The starting design is a 67-residue minibinder modelled against a GCN5-related N-acetyltransferase from Deinococcus. Its two helices rest on a helical patch of the target, while its C-terminal tail reaches toward neighboring strands and loops. All structures are predictions, and each effect reported here rests on a computed assessment of the interface, not on measurement.

Target sequence: MRDALETPRLLLLPLSRELLMQTLGAGTFRAQGATFGEGWAGEAEVIFPLHLLNLGEEDAVRGSFAVVERASGQATGLLGTKHAPEQGRVEIGYGLTEAGRGQGYATEAVGALLEHLRGWPDVQTVLAETLPDNRPSIRVLEKNSFTLTGRRTDSADGELLCWARPLSQQL

Starting design: MRRRRRGLEGMTPAELFEEIKELVKEARNTPDSDTELRAEIEDEIIELLKEYENKVRFEESYYEIFR

Predicted structure:
Amino acid sequence: MRDALETPRLLLLPLSRELLMQTLGAGTFRAQGATFGEGWAGEAEVIFPLHLLNLGEEDAVRGSFAVVERASGQATGLLGTKHAPEQGRVEIGYGLTEAGRGQGYATEAVGALLEHLRGWPDVQTVLAETLPDNRPSIRVLEKNSFTLTGRRTDSADGELLCWARPLSQQL
Amino acid sequence: MRRRRRGLEGMTPAELFEEIKELVKEARNTPDSDTELRAEIEDEIIELLKEYENKVRFEESYYEIFR
């Protein structure tokens, strides 16, 4: 099993085969020392079948983590890499449940993910995209030293802001 | 032997997703001692996962919704 990441207020648990199976097959459950309620992964649950199919012999999805609040032991979100690294770059995404928002947890979790990615030999830069009006996500990225590198138009989402964070920089 | 849902090609991604969840729930509820039944359920899950992948491209992942 891949190791958990730790922050002062959070535990980032690898998105394991067990988490994938129990989320798909149960409402509320306990796993890896935490409690997972309905909707803990939000809309990302619909991608879990693809994670199961692509997991191979690994026990957990590389670069993906359940966000657990230490004080309550409750899972409150998911974050991780969106694709395998390409040309030294990897894009990340994250989302918290309503109960987990507004407390600086996303900033804290993204910081831990960035430090984890420094250990990946094939990643030099981390990328992210935001909608222009998603101010909370923009602030999370800015607080983690991402810089705006451009904009692009997506057929489904319209204009997106593009962000990058070189891993040679310290937080 | 469990009966397969008919016409996998005709199922929507949402229908496949719900069927996958039902099978995972059934697997969780099947005793380890029922090795033949567990193997049959696991094989059916894999078949549905492959069909789900055929209908849902990875670029439509919900990580893009976190934008």
């Amino acid at each position: 099993m891949r190791d958990a990441l730790e922050t002062p207020r959070l535990l980032l648990l690898p998105l394991s085969r067990e988490l994938l199976m129990q989320t798909l097959g149960a409402g509320t459950f306990r796993a890896q020392g935490a409690t997972f309620g309905e909707g803990w992964a939000g809309e990302a649950e619909v991608i879990f079948p693809l994670h199961l199919l692509n997991l191979g012999e690994e026990d957990a999805v590389r670069g993906s983590f359940a966000v657990v609040e230490r004080a309550s032991g409750q899972a409150t979100g998911l974050l991780g890499t969106k694709h395998a690294p390409e040309q030294g770059r990897v894009e990340i995404g994250y989302g918290l449940t309503e109960a987990g928002r507004g407390q600086g947890y996303a900033t804290e979790a993204v910081g831990a993910l960035l430090e984890h990615l420094r250990g990946w030999p094939d990643v030099q830069t981390v990328l992210a995209e935001t909608l222009p009006d998603n101010r909370p996500s923009i602030r999370v990225l800015e607080k983690n030293s991402f810089t705006l590198t451009g904009r692009r138009t997506d057929s489904a989402d319209g204009e997106l802001l593009c962000w990058a964070r070189p891993l040679s920089q310290q937080l | 032997m469990r009966r397969r849902r008919r016409g996998l090609e005709g199922m929507t991604p949402a229908e496949l997703f719900e069927e996958i969840k039902e099978l995972v729930k059934e697997a969780r509820n099947t005793p380890d001692s029922d090795t033949e039944l567990r193997a049959e359920i696991e094989d059916e899950i894999i078949e549905l996962l492959k069909e789900y992948e055929n209908k849902v491209r990875f670029e439509e992942s919900y990580y893009e919704i976190f934008r």

In the binder's first helix, Phe17, Ile20, Lys21 and Val24 cover a patch that includes target Met21, Leu24, Val46 and Pro49. In the second, Leu49, Tyr52 and Glu53 meet the target between Pro49 and Leu53. Below, edited residues are always the binder's.

## Mutant 1

Isoleucine goes in place of Tyr52, which hydrogen-bonds to the backbone of target Val46 and packs against Pro49 and Leu50, and phenylalanine in place of Glu64, a tail residue without steady contact. The predicted verdict is a severely impaired binder. No reliable pose emerges, plausibly because isoleucine cannot supply tyrosine's hydrogen bond.

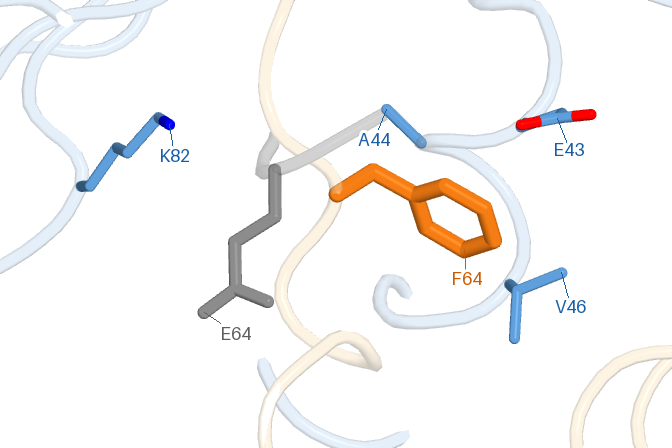
Phenylalanine in place of Glu64 near target Glu43 and Lys82, with the old side chain gray, the new one orange and target residues blue. Dashes in these pictures mark polar contacts in a single prediction; the text follows the consensus of the predictions, so the two can differ.

## Mutant 2

This mutant has lysine in place of Val24, which contacts target Met21, Leu24 and Gly25, and glutamine in place of Tyr63, which lies against target Thr81 and Lys82. Predicted binding drops steeply. The binder cannot be placed with confidence, perhaps because a charge now faces a nonpolar patch.

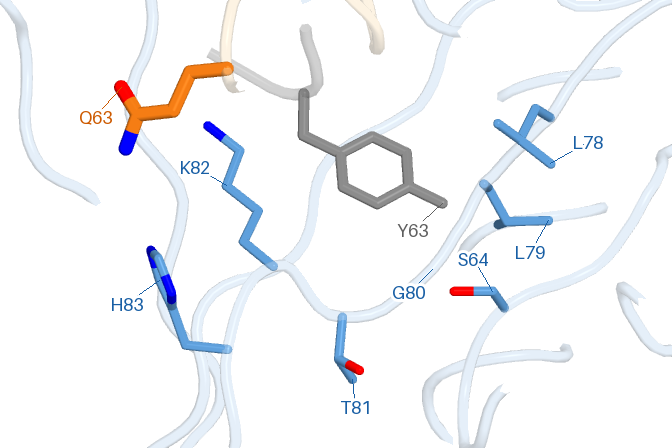
Glutamine in place of Tyr63, near target Thr81 and Lys82.

## Mutant 3

The tail takes aspartate in place of Tyr62 and proline in place of Phe66. Both rings touch target Ala44, and Phe66 also covers Gly93 to Gly95. Set against the running best, computed binding is far inferior. The pose becomes uncertain; lost aromatic packing or proline's backbone constraint could be responsible.

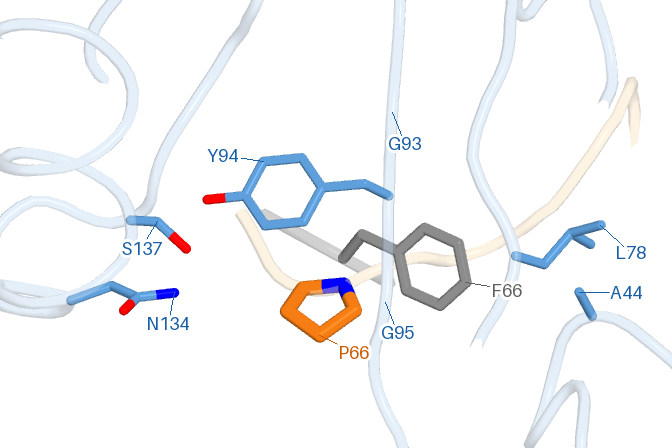
Proline in place of Phe66, near target Ala44 and Tyr94.

## Mutant 4

The edits are methionine in place of Tyr52, the hydrogen-bond partner of target Val46; tyrosine in place of Phe58, which grazes target Ile47, Leu50 and Lys82; and tryptophan in place of noncontacting Glu64. The model suggests this mutant may well bind far less tightly. No dependable pose results. As in mutant 1, losing Tyr52 is suspect, but so is added bulk at 64.

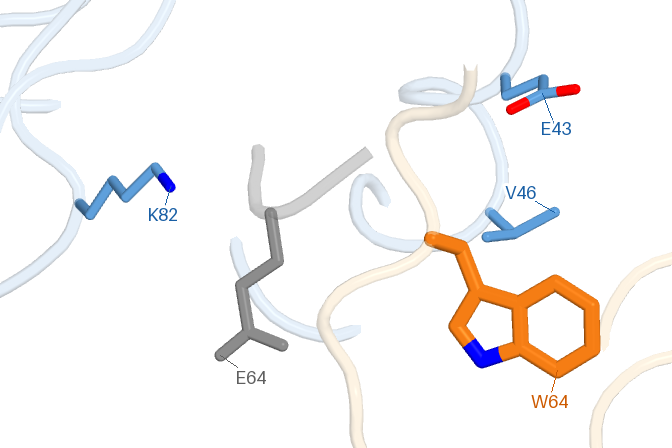
Tryptophan in place of Glu64, near target Glu43, Val46 and Lys82.

## Mutant 5

Tyrosine stands in place of Lys21 and valine in place of Lys50; these lysines rest on target Leu24 and Leu53, respectively. Relative to the running best, predicted binding deteriorates sharply. Docking is unresolved, and neither replacement may reproduce lysine's long, flexible stem.

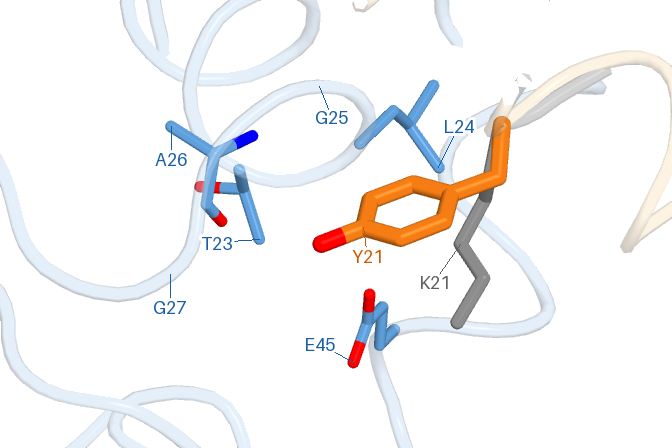
Tyrosine in place of Lys21, near target Leu24 and Glu45.

## Mutant 6

Aspartate goes in place of Glu44, a second-helix residue without steady contact, and tryptophan in place of Phe58, which skims target Ile47, Leu50 and Lys82. Modelled binding goes up, and this becomes the running best. The pose shifts: binder Ile65 leaves target Glu43, and binder Arg67 loses both a salt bridge to target Glu129 and an unfavorable approach to Lys82. Neither new residue makes steady contact here, so the gain has no clear explanation.

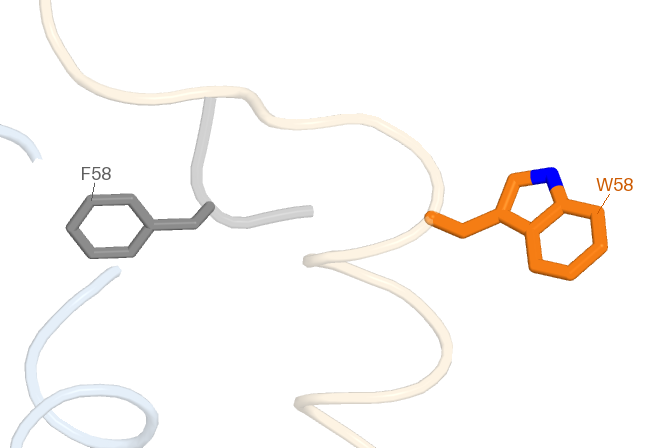
Tryptophan in place of Phe58, with no target residue close enough to draw.

## Mutant 7

Isoleucine appears in place of both Lys21, which packs against target Leu24, and tail residue Val56, which brushes target Leu50. The computed verdict is a badly impaired binder. No credible pose remains. This repeat loss hints that Lys21 matters, although neither mutant isolates it.

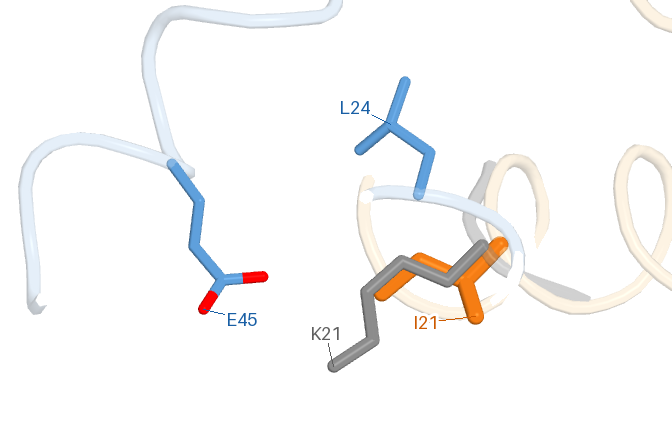
Isoleucine in place of Lys21, near target Leu24 and Glu45.

## Mutant 8

The edits are tryptophan in place of Leu49, seated against target Pro49, Leu52 and Leu53; tyrosine in place of Lys50, beside target Leu53; and lysine in place of Arg67, now grazing target Asn134 and Ser137. Predicted binding falls heavily. The model settles on no pose, possibly because the large rings crowd the helix contact.

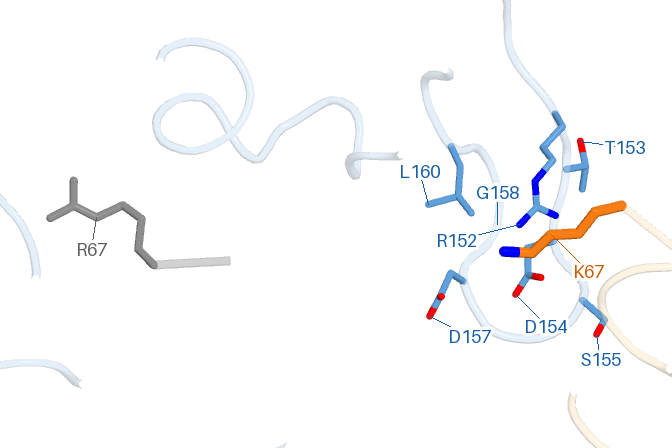
Lysine in place of Arg67, near target Arg152 and Asp157.

## Mutant 9

Lysine goes in place of Glu64, now near the like-charged target Glu129 and Asp157, and valine in place of Ile65, which contacts target Thr130. Against the running best, computed binding is essentially indistinguishable, and the edits are dropped. Lys64 brushes target Ala156, Val65 meets target Glu43, and binder Tyr63 gains target Leu78. Relieving the repulsion apparently buys little.

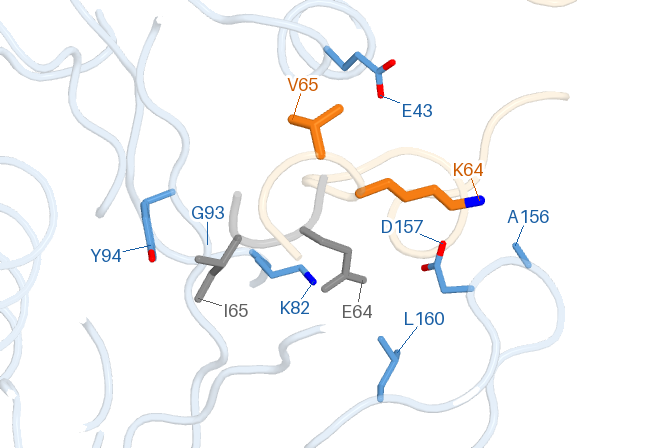
Lysine in place of Glu64 and valine in place of Ile65, near target Glu43, Ala156 and Asp157.

## Mutant 10

The first helix takes isoleucine in place of Val24, which contacts target Met21, Leu24 and Gly25, and leucine in place of Arg28, which touches target Gly25. This mutant is expected to bind more tightly and becomes the running best. Ile24 keeps the same partners, while Leu28 adds target Met21. Fuller nonpolar coverage probably helps, though credit cannot be divided. Binder Arg67 also regains its salt bridge to target Glu129, alongside unfavorable approaches to Lys82 and Arg152.

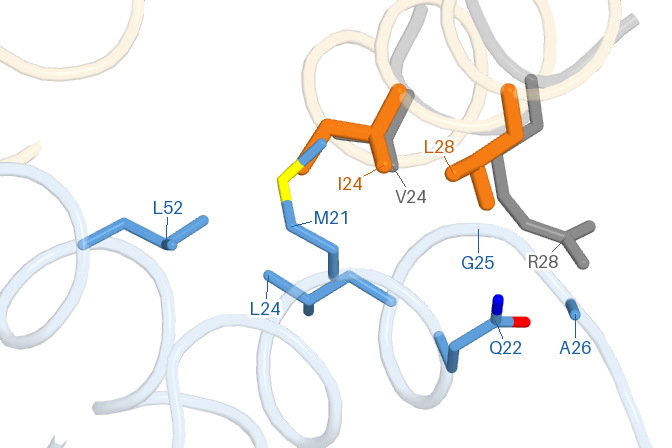
Isoleucine in place of Val24 and leucine in place of Arg28, near target Met21, Leu24 and Gly25.

## Mutant 11

The edits are glutamate in place of Phe17, which covers target Leu24, Glu45, Val46 and Pro49; threonine in place of Leu49, against target Pro49, Leu52 and Leu53; and methionine in place of Tyr62, now against target Ile47, Lys82 and Gly93. Predicted binding deteriorates greatly. No trustworthy pose is found, likely because both helices lose hydrophobic packing and Glu17 would face the acidic target Glu45.

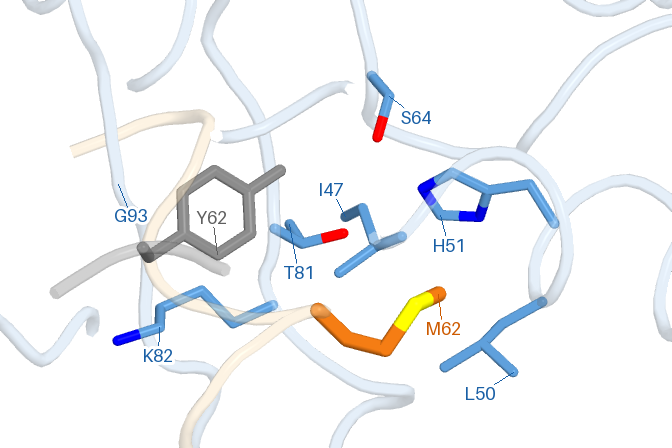
Methionine in place of Tyr62, near target Ile47, Lys82 and Gly93.

## Mutant 12

Alanine goes in place of Leu23 and glutamate in place of Asp32, neither in steady contact, and glycine in place of Glu53, which lies against target Leu50 and Leu53. Computed binding goes up, making this the running best. Ala23 and Glu32 stay off the target, and Gly53 only skims those leucines. Binder Leu28 loses target Met21, and binder Lys50 loses target Leu53. Removing a charge beside the leucines may help, but the contacts do not settle it.

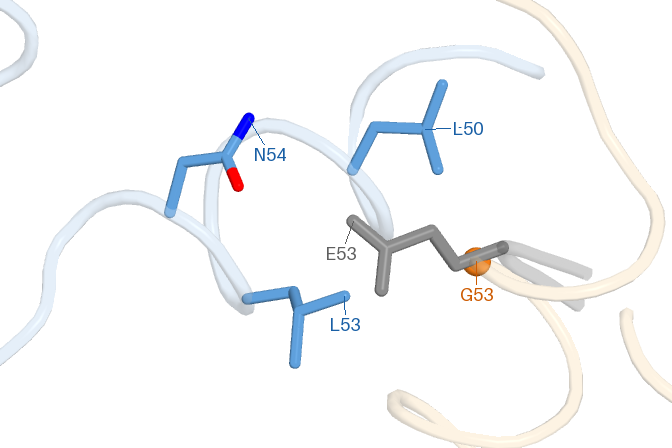
Glycine in place of Glu53, near target Leu50, Leu53 and Asn54.

## Mutant 13

Lysine stands in place of Tyr63, now without steady contact, and tyrosine in place of Phe66, which touches target Ala44 and hydrogen-bonds through its backbone to target Arg101. The predicted verdict is an equivalent binder, so the running best stands. Lys63 grazes target Lys82 and Asp157, while Tyr66 contacts target Ala44, Leu78, Gly93 and Tyr94. Keeping a ring at 66 may suffice.

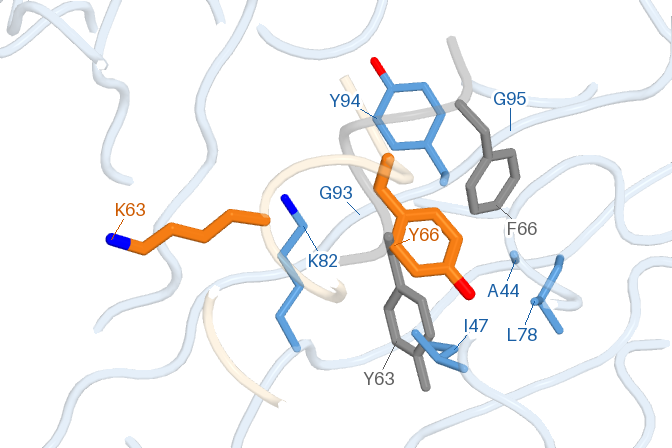
Tyrosine in place of Phe66 and lysine in place of Tyr63, near target Ala44, Lys82 and Tyr94.

## Mutant 14

Methionine goes in place of Trp58, which by now packs against target Ile47, Leu50, His51 and Asn54, and alanine in place of Ser61, which brushes target Val46 and Ile47. Modelled binding stays put, and neither edit is kept. Met58 retains those partners except Asn54, Ala61 brushes the same residues, and binder Arg67 gains target Leu131. A flexible nonpolar chain seems able to replace the ring.

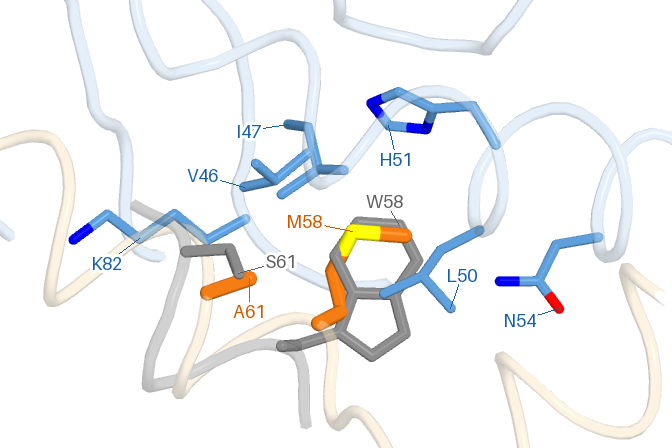
Methionine in place of Trp58 and alanine in place of Ser61, near target Ile47, Leu50 and His51.

## Mutant 15

Methionine in place of Trp58, which covers the same patch, is paired with threonine in place of noncontacting Arg57. Predicted binding is indistinguishable from that of the running best, which stays. Met58 again holds target Ile47, Leu50 and His51, and Thr57 only grazes Leu50, suggesting a peripheral role.

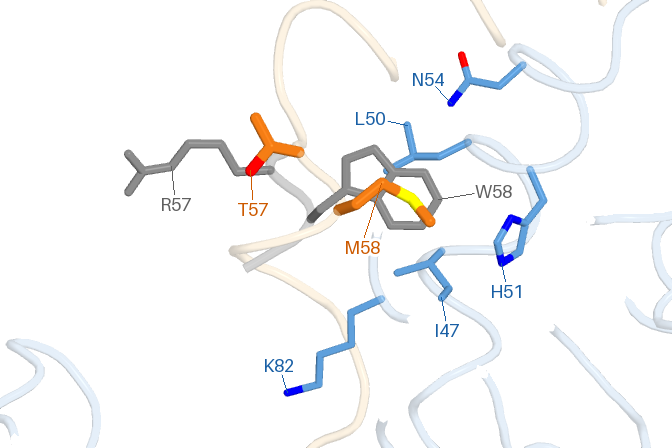
Methionine in place of Trp58 and threonine in place of Arg57, near target Ile47 and Leu50.

## Mutant 16

Methionine in place of Trp58 now accompanies valine in place of Ile65, which lightly touches target Glu43. The mutant is expected to bind about as tightly and is set aside. Met58 keeps only target Leu50 and His51, while Val65 finds target Leu131, consistent with an adaptable tail.

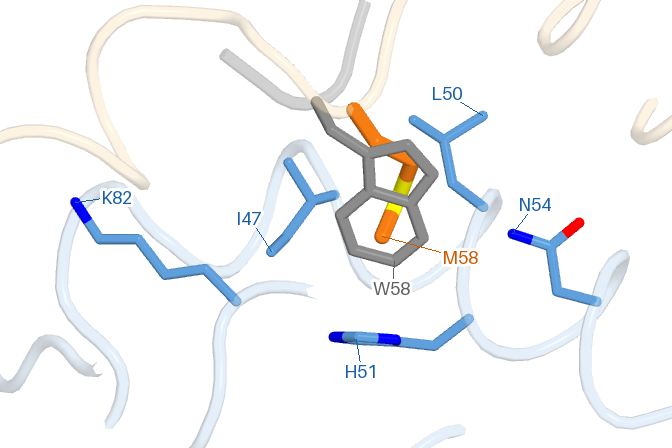
Methionine in place of Trp58, near target Leu50 and His51.

## Mutant 17

Methionine in place of Trp58 is combined with leucine in place of Ala27, a first-helix residue without steady contact. Computed binding persists about unchanged, as does the running best. Met58 contacts target Leu50 and His51, and Leu27 just reaches target Met21, probably too lightly to matter.

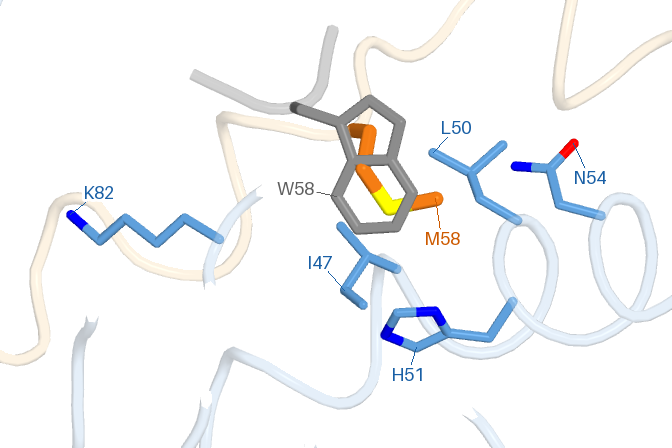
Methionine in place of Trp58, near target Ile47, Leu50 and His51.

## Mutant 18

The edits are serine in place of Ile24, against target Met21, Leu24 and Gly25; phenylalanine in place of Leu28, against target Gly25; and phenylalanine in place of Arg67, which touches target Pro136 and hydrogen-bonds through its backbone to target Arg101. Predicted binding goes down steeply. Ser24 keeps only target Leu24, Phe28 moves to target Ala26, and Phe67 meets target Tyr94. Binder Lys21 trades target Leu24 for a salt bridge with Glu45. Uncovering the nonpolar patch is a likely cause.

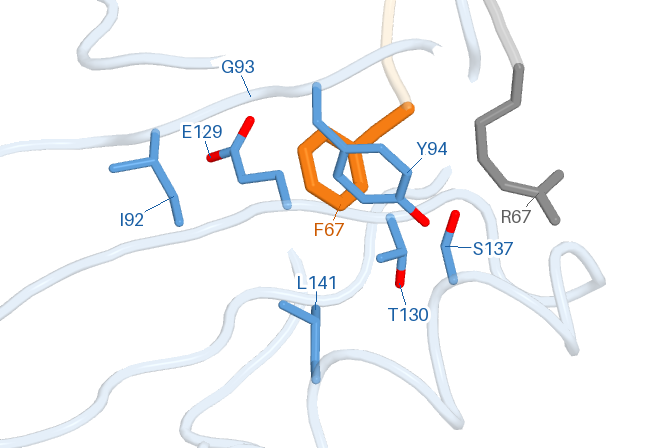
Phenylalanine in place of Arg67, near target Tyr94 and Glu129.

## Mutant 19

Proline goes in place of Leu8 and leucine in place of Ala27, both without steady contact, and valine in place of Ile65, which skims target Glu43. The predicted verdict is an equivalent binder, and the edits are dropped. Leu27 brushes target Met21, while Pro8 and Val65 make no steady contact, so all seem peripheral.

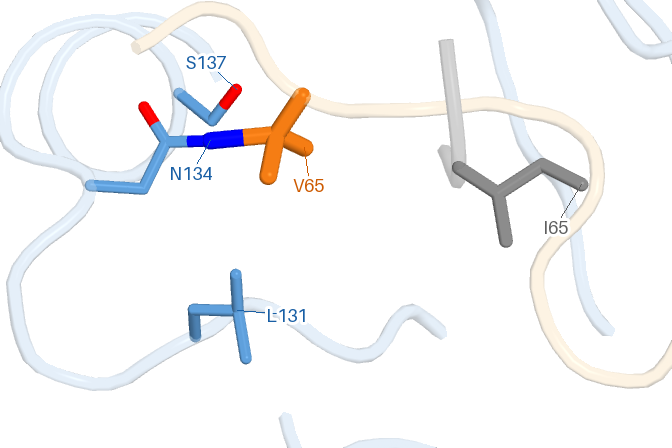
Valine in place of Ile65, near target Leu131, Asn134 and Ser137.

## The resulting design

The overall best is mutant 12, which also carries the edits of mutants 6 and 10. Its modelled interface is confident, and its predicted binding far exceeds that of the start.

Final design: MRRRRRGLEGMTPAELFEEIKEAIKEALNTPESDTELRAEIEDDIIELLKEYGNKVRWEESYYEIFR

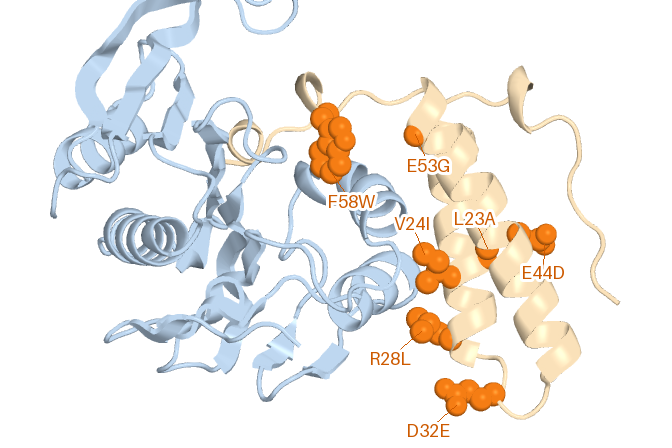
The final complex, with the target pale blue, the binder pale orange and side chains that differ from the start as orange spheres.

The predictions favor nonpolar coverage of the target's helical patch, although every mutant combines edits, so individual roles are inferred. On the binder, Phe17, Ile20, Ile24 and Leu28 cover the surface around target Met21, Leu24, Gly25 and Pro49, aided by Lys21. Leu49 fits against target Pro49, Leu52 and Leu53, and Tyr52 adds a hydrogen bond to the backbone of target Val46. Binder position 58 accepts tryptophan or methionine against target Leu50 and His51, and glycine is accommodated at 53. In the tail, the predictions favor keeping rings at 62 and 66, while 57, 61, 63 and 65 allow some variation. They disfavor charged or small polar residues at 17, 24 and 49, a bulky ring at 49, and replacement of Lys21 or Tyr52.